Q: How does a small protein grip a surface that mixes exposed strand backbone with helices full of both positive and negative charges? The target is the bacterial nicotinamide-nucleotide amidohydrolase PncC, and the binder has 63 residues.

Target: MNPEEKLNRLLAERQLTIALAESCTGGLISSRITDVAGSSNHFESGLVTYSNEAKEGFLRVPHDLIKTKGAVSAEVAEKMAQGVREVTGADIGLSVTGIAGPGGGSCEKPVGTVYMGLAVSGKSFVRKHKFSGDRLTIKKLTADEALKFAIDYLEGRVE

Starting binder: QLLDGDTVRYDFTPEEDALIDLMRDLRQRELATSSPELRAAYKAGYDAAEEELYASQRRRRPR

Computed backbone of the complex, before any changes:
């Protein structure tokens, strides 16, 4: 069973909905979720907030937070996940923000740095990854780990 | 300071959770109403709750 099929089954069993806030993945995670027949019962929306202005405007990520921490940060990933959960009414908000390259990296945040947020009632989580590979590989690995993050939460492995 | 693969958890206080619930309700009401006056009021309420939530988190969370 691939990750998107497993996620759909878990959401159905728990009668939960999910929404995505994507950036570097360009809609890839949402696309994989919708590849599963019946995903419309549990998938609310996927917002591709590629620019900082889109994160601020659609997800209400604070401007000062992006300015001080950067768009690729634990704090922005958390706010993106909270924002998409709020605007869509989903039970789970899942976000990714990262640097797919080949440019845009720094010494502190090299190419392949990705933060993922997961927001639920009463709490949120952030997971960090550093992936290796070219731009398309980093996007694919980000989608894989984002789906795994949601599955891990639903299976009680996120603490 | 997070390492590769690390997960960090953020718990909300009951007050912060109530603010989040209020924000979700006000957003739904804003989208549903055809009244410009009610829409503006719901947006203003959302913005006020959001400001309070952010202020609470800044007080409780490390810099």
């Amino acid at each position: 069973m691939n990750p998107e099929e497993k996620l759909n089954r878990l959401l159905a069993e728990r009668q939960l909905t999910i929404a995505l806030a994507e950036s570097c993945t360009g809609g890839l995670i949402s696309s994989r979720i919708t590849d599963v027949a019946g995903s419309s019962n549990h998938f609310e929306s996927g917002l591709v907030t590629y620019s900082n202005e889109a994160k601020e405007g659609f997800l209400r990520v604070p401007h000062d937070l992006i300015k001080t921490k950067g768009a690729v940060s634990a704090e922005v990933a958390e706010k993106m996940a909270q924002g998409v959960r709020e605007v869509t009414g989903a039970d789970i908000g899942l976000s990714v923000t990262g640097i797919a390259g080949p440019g845009g990296g720094s010494c502190e945040k090299p190419v392949g740095t990705v933060y993922m947020g997961l927001a639920v009632s009463g709490k949120s989580f952030v997971r960090k990854h550093k992936f290796s590979g070219d731009r398309l590989t980093i996007k694919k690995l980000t989608a894989d780990e984002a789906l795994k993050f949601a599955i891990d939460y639903l299976e009680g492995r996120v603490e | 300071q997070l390492l590769d693969g690390d997960t960090v958890r953020y718990d909300f206080t009951p007050e912060e959770d109530a603010l989040i619930d209020l924000m979700r309700d006000l957003r739904q009401r804003e989208l549903a109403t055809s009244s410009p006056e009610l829409r503006a009021a719901y947006k203003a309420g959302y913005d006020a709750a959001e400001e309070e939530l952010y202020a609470s988190q800044r007080r409780r969370r490390p810099r």

A: It has to pair backbone with backbone while accommodating those charges. The starting binder lays its strand along a target strand and sets two helices against the neighboring surface. All structures here, and all verdicts on binding, are computed rather than measured.

Q: In the binder's strand, G5 and V8 make backbone hydrogen bonds to target K128 and V126. Are G5A and V8K together good or bad for predicted binding?

A: Neither, so they are not kept. K8 retains the bond to V126, which needs no particular side chain. A5 has no steady contact, and binder L2 loses target Y115 and K128, though small gains elsewhere may compensate.

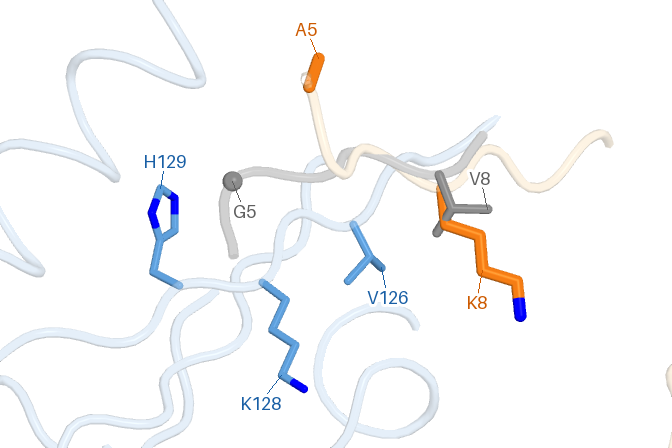
V8K and G5A near target V126, K128 and H129, with old side chains gray, new ones orange and target residues blue. Here and below, any dashes link polar atoms that lie close in one sampled model; the discussion ignores those that don't recur across predictions.

Q: Binder D6 and loop residue F12 bond to the backbone of target K128 and G122, and F12 also rests against G122 and K123. How does predicted affinity change with D6Y and F12E?

A: It falls sharply, and no reliable bound arrangement emerges. Trading a packed ring for a charge could be costly, but D6Y may share the blame.

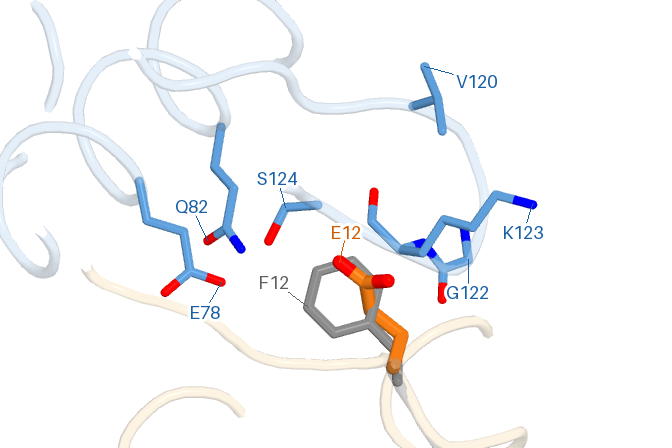
F12E overlaid on the earlier pose, near target E78, Q82, G122 and K123.

Q: With G5E alone, replacing the glycine that pairs with target K128, does the candidate hold on as well?

A: No, it is predicted to hold less well, and its placement is uncertain. Since alanine seems tolerated, a longer or charged side chain may be the difficulty.

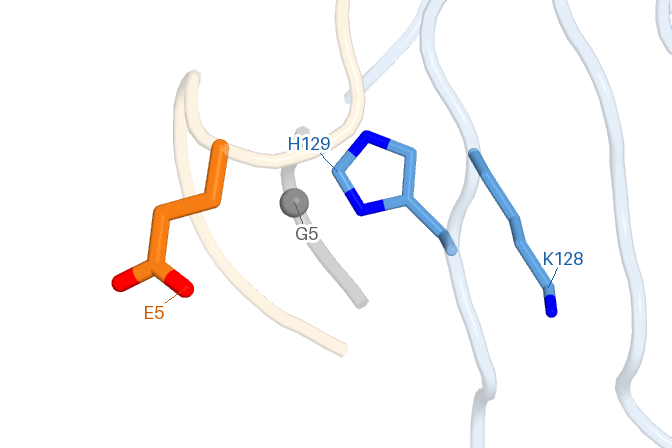
G5E overlaid on the earlier pose, near target K128 and H129.

Q: Binder loop residue D4 touches target H129 and K130 and bonds to the K130 backbone, while strand residue D11 grazes G122 and K123. Are D4F and D11N good or bad?

A: Bad for predicted binding. F4 lies against target K128, H129 and K130 but lacks the hydrogen bond, and N11 remains peripheral. The lost bond may matter, though neither replacement is isolated.

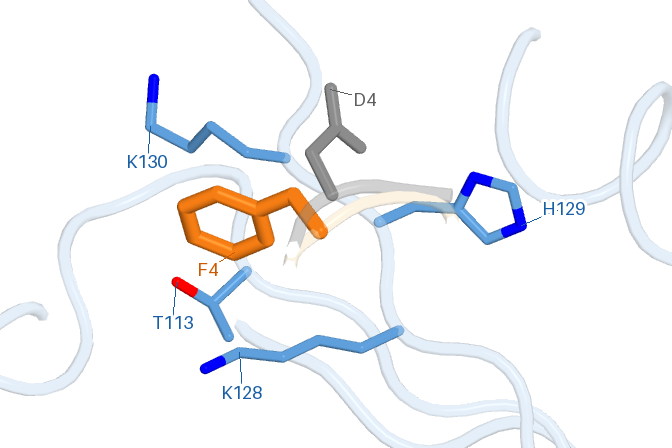
D4F beside target K128, H129 and K130.

Q: Y54, in the binder's second helix, packs against target P62 and K79. What does Y54W do to predicted affinity?

A: It holds steady, and tyrosine stays. W54 keeps K79 and trades P62 for L65, apparently swapping one nonpolar contact for another.

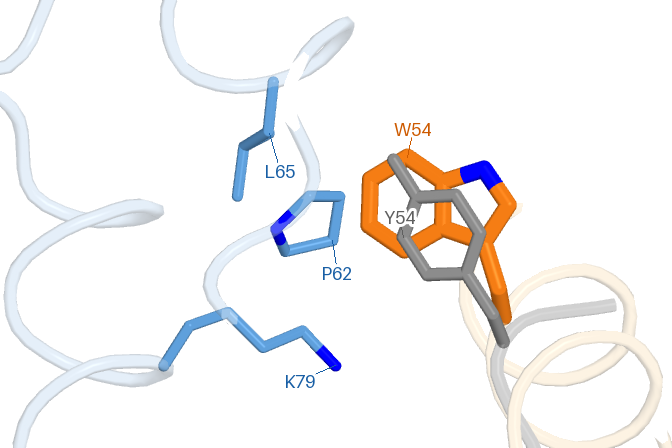
Y54W among target P62, L65 and K79.

Q: Binder loop residue L3 just brushes target K128. R24, in the first helix, bonds to the backbone of target R85, G89 and A90 and touches E86. Does binding hold up with L3Q and R24A?

A: No, it is predicted to weaken. The binder adopts a different pose, with A24 against target K130 and Q3 making no lasting contact. Alanine cannot supply arginine's hydrogen bonds, a plausible cause, though L3Q may contribute.

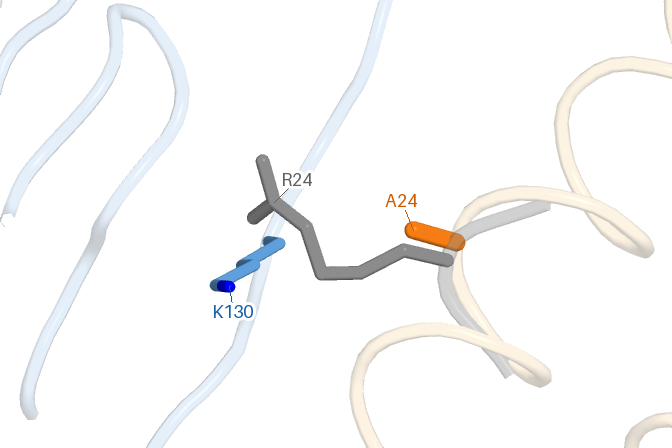
R24A near target K130, with the old binder overlaid on the new pose.

Q: R27, also in the first helix, touches target V87 and sits near the like-charged R60. Is R27Q good or bad?

A: Neither, by prediction, so it is set aside. Q27 only grazes target E86. Binder R58 gains a salt bridge to target D64 while hydrogen bonds to G122 and E86 disappear, so gains and losses may cancel.

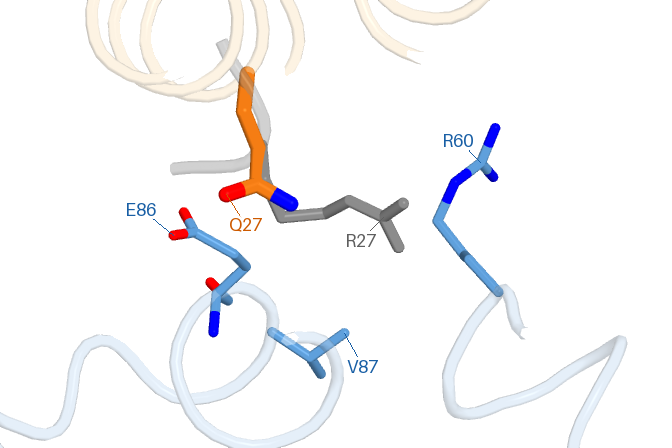
R27Q near target R60, E86 and V87.

Q: Take the same binder positions that meet target K128 and V87. How does predicted affinity respond to G5Q with R27P?

A: It falls. Q5 makes no stable contact, P27 hardly reaches target E86, and binder L2 loses Y115 and K128. Proline may disrupt the helix, and glutamine may be too long for position 5, but their effects cannot be separated.

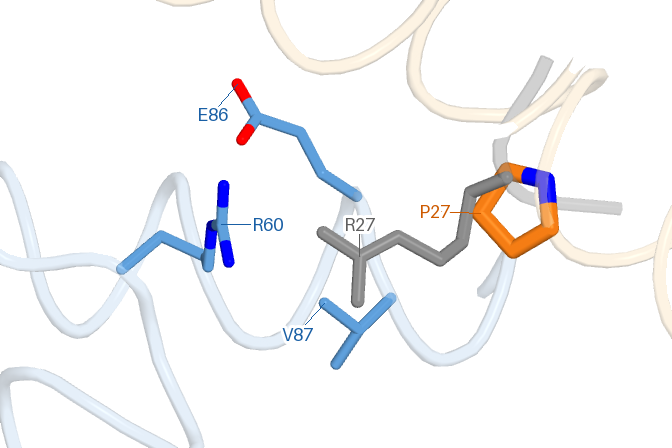
R27P near target R60, E86 and V87.

Q: Binder F12 rests on target G122 and K123, and R24 bonds to the backbone around R85. Does a candidate with F12I and R24M hold on as well?

A: No, predicted binding is far weaker, with no dependable pose. It loses both an aromatic ring and a hydrogen bond donor, and either could be responsible.

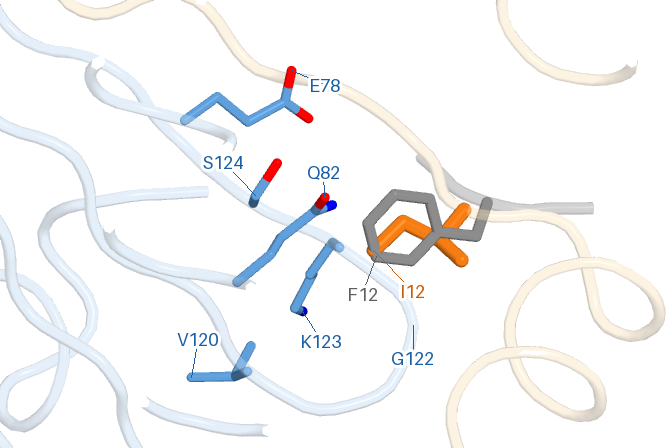
F12I near target E78, Q82, G122 and K123.

Q: Q28, in the binder's first helix, scarcely meets target G89. Is Q28F good or bad?

A: Neither in the prediction, and it is not kept. F28 finds no steady partner, so the ring seems to have nothing to pack against.

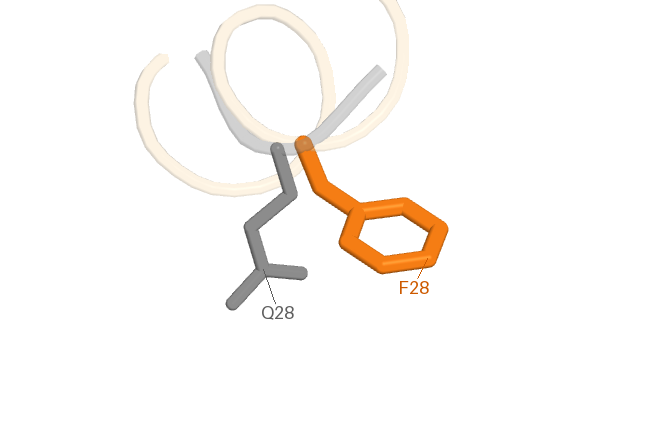
Q28F, with the old binder overlaid on the new pose and no target residue close enough to draw.

Q: What happens to predicted affinity with F12Y alone, at the ring lying on target G122 and K123?

A: It rises, making this the best design so far. Y12 preserves the packing and the backbone bond, and adds hydrogen bonds to target E78, Q82 and S124. The likely reason is that its hydroxyl reaches polar partners that phenylalanine cannot use.

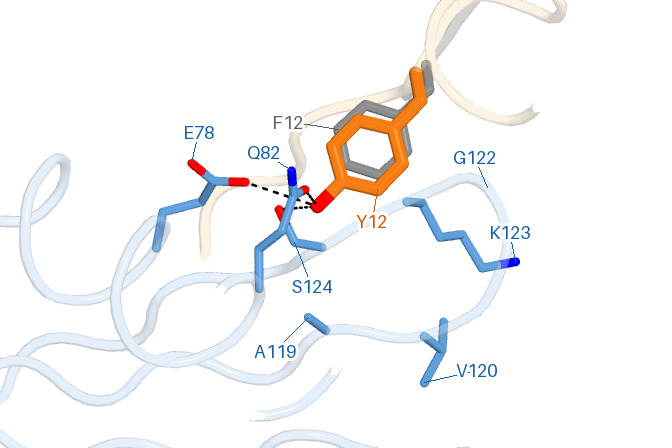
F12Y among target E78, Q82, G122, K123 and S124.

Q: With Y12 carried forward, R61 in the binder's tail forms a salt bridge with target E78, close to K79. Does the R61H candidate hold on as well?

A: No, it is predicted to hold far less well. H61 has no consistent contact. Shorter and mostly uncharged, histidine probably cannot replace that salt bridge.

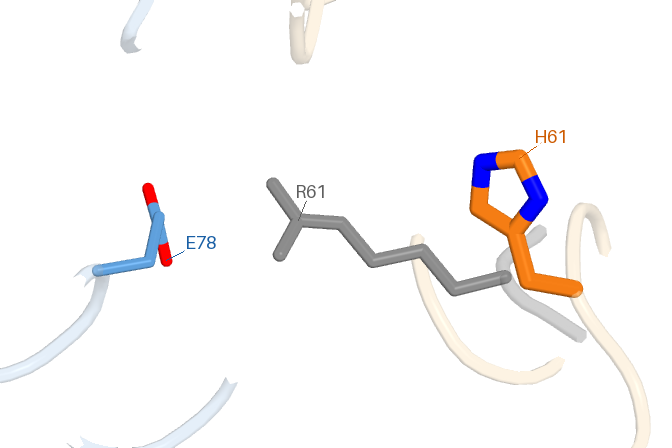
R61H near target E78.

Q: In the best design so far, binder V8 both packs against target V126 and pairs with its backbone. Is V8A good or bad?

A: Neither, as modelled, and valine stays. A8 loses the packing but keeps the hydrogen bond. As with lysine, the backbone seems to be what counts here.

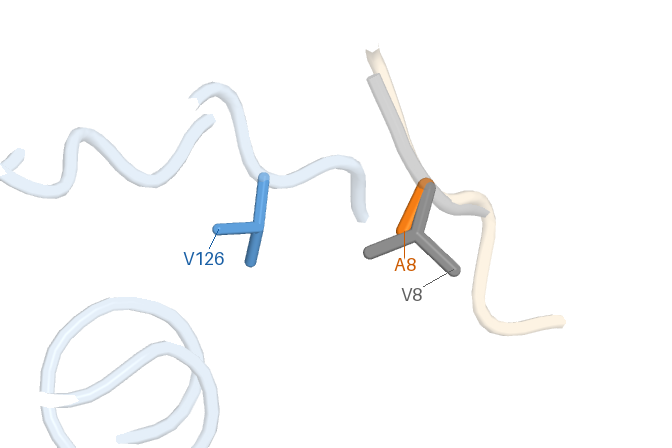
V8A beside target V126.

Q: On the binder's second helix, E50 forms a salt bridge with target R60 but lies near the like-charged E86. Y54 bonds to the R60 backbone and touches P62 and K79. How does predicted affinity change with E50Q and Y54R?

A: It rises greatly, and this becomes the best design so far. Q50 bonds to the target's R60 backbone, R54 forms a salt bridge with D64, and both pack on P62. Binder E50's bridge to R60 is gone, as is D47's. Relieving repulsion near E86 and pairing with D64 may outweigh those losses, but neither replacement can claim the credit alone.

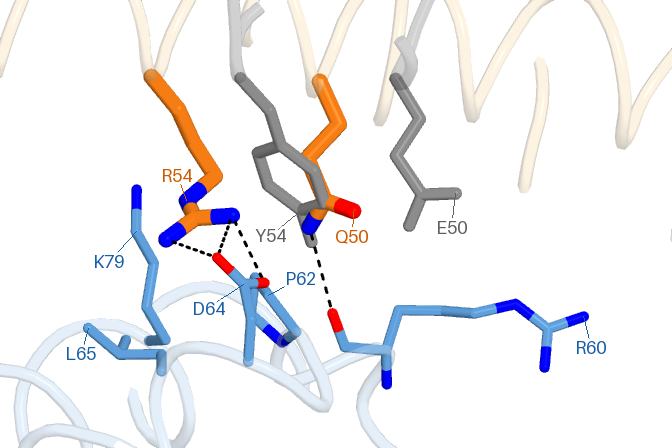
E50Q and Y54R near target R60, P62, D64, L65 and K79.

Q: In that design, L31 of the first helix packs against target V87. Does it hold on as well with L31F?

A: Yes, about as well by prediction, so leucine stays. F31 makes no persistent contact, suggesting that this packing contributes little.

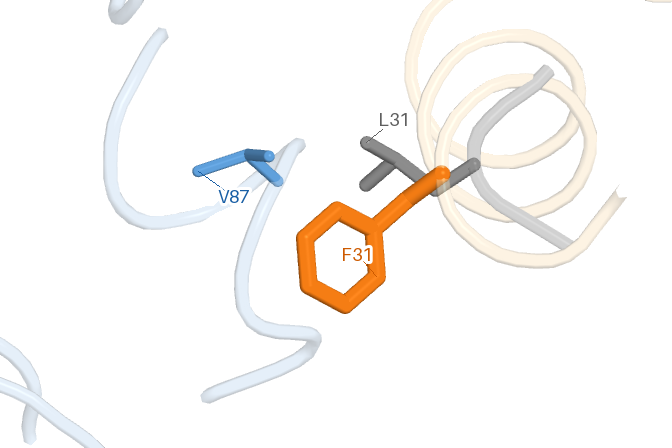
L31F near target V87.

Q: I20, in the same helix, lightly touches target Q82. Is I20M good or bad?

A: Neither for predicted binding, and it is not adopted. M20 packs against Q82, but binder Y12 loses its hydrogen bond to target E78, perhaps offsetting the gain.

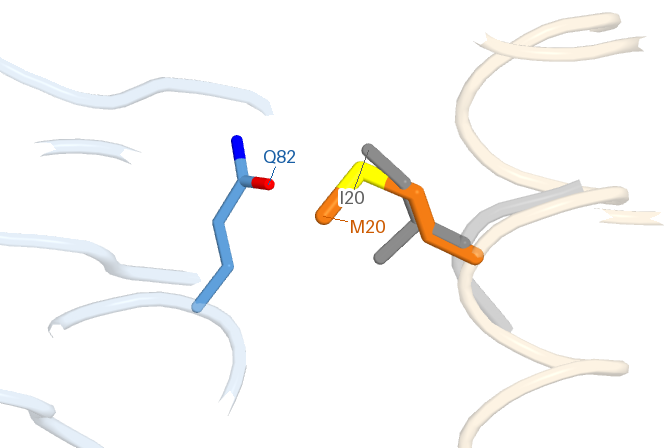
I20M beside target Q82.

Q: Which design is best overall?

A: The one carrying F12Y, E50Q and Y54R. It is predicted to bind far better than the start, with a confidently modelled interface.

Final binder: QLLDGDTVRYDYTPEEDALIDLMRDLRQRELATSSPELRAAYKAGYDAAQEELRASQRRRRPR

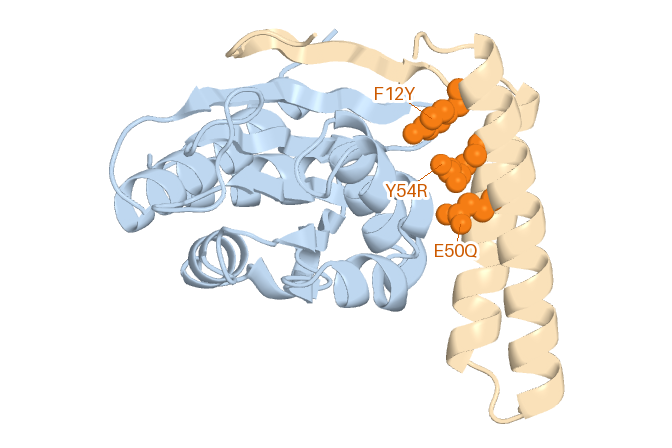
The final complex, with the target pale blue, the binder pale orange and side chains that differ from the start as orange spheres.

Q: What does this target want from a binder?

A: The predictions favor a strand and adjoining loop paired with the target backbone from G122 to K128, with a small residue at binder position 5 and latitude at 8. They favor tyrosine at 12, packing while hydrogen bonding to target E78 and S124, and arginine at 61 to pair with E78. Glutamine at 50 and arginine at 54 together suit target R60, P62 and D64. Keeping binder D4 and R24 looks prudent, though that evidence comes from paired replacements.

They disfavor glutamate at 5 and histidine at 61 and, less certainly, losing the ring at 12 or putting proline in the first helix. Extra hydrophobic bulk at 28, 31 or 54 brings no predicted gain, so well-placed polar groups look more useful here than larger side chains.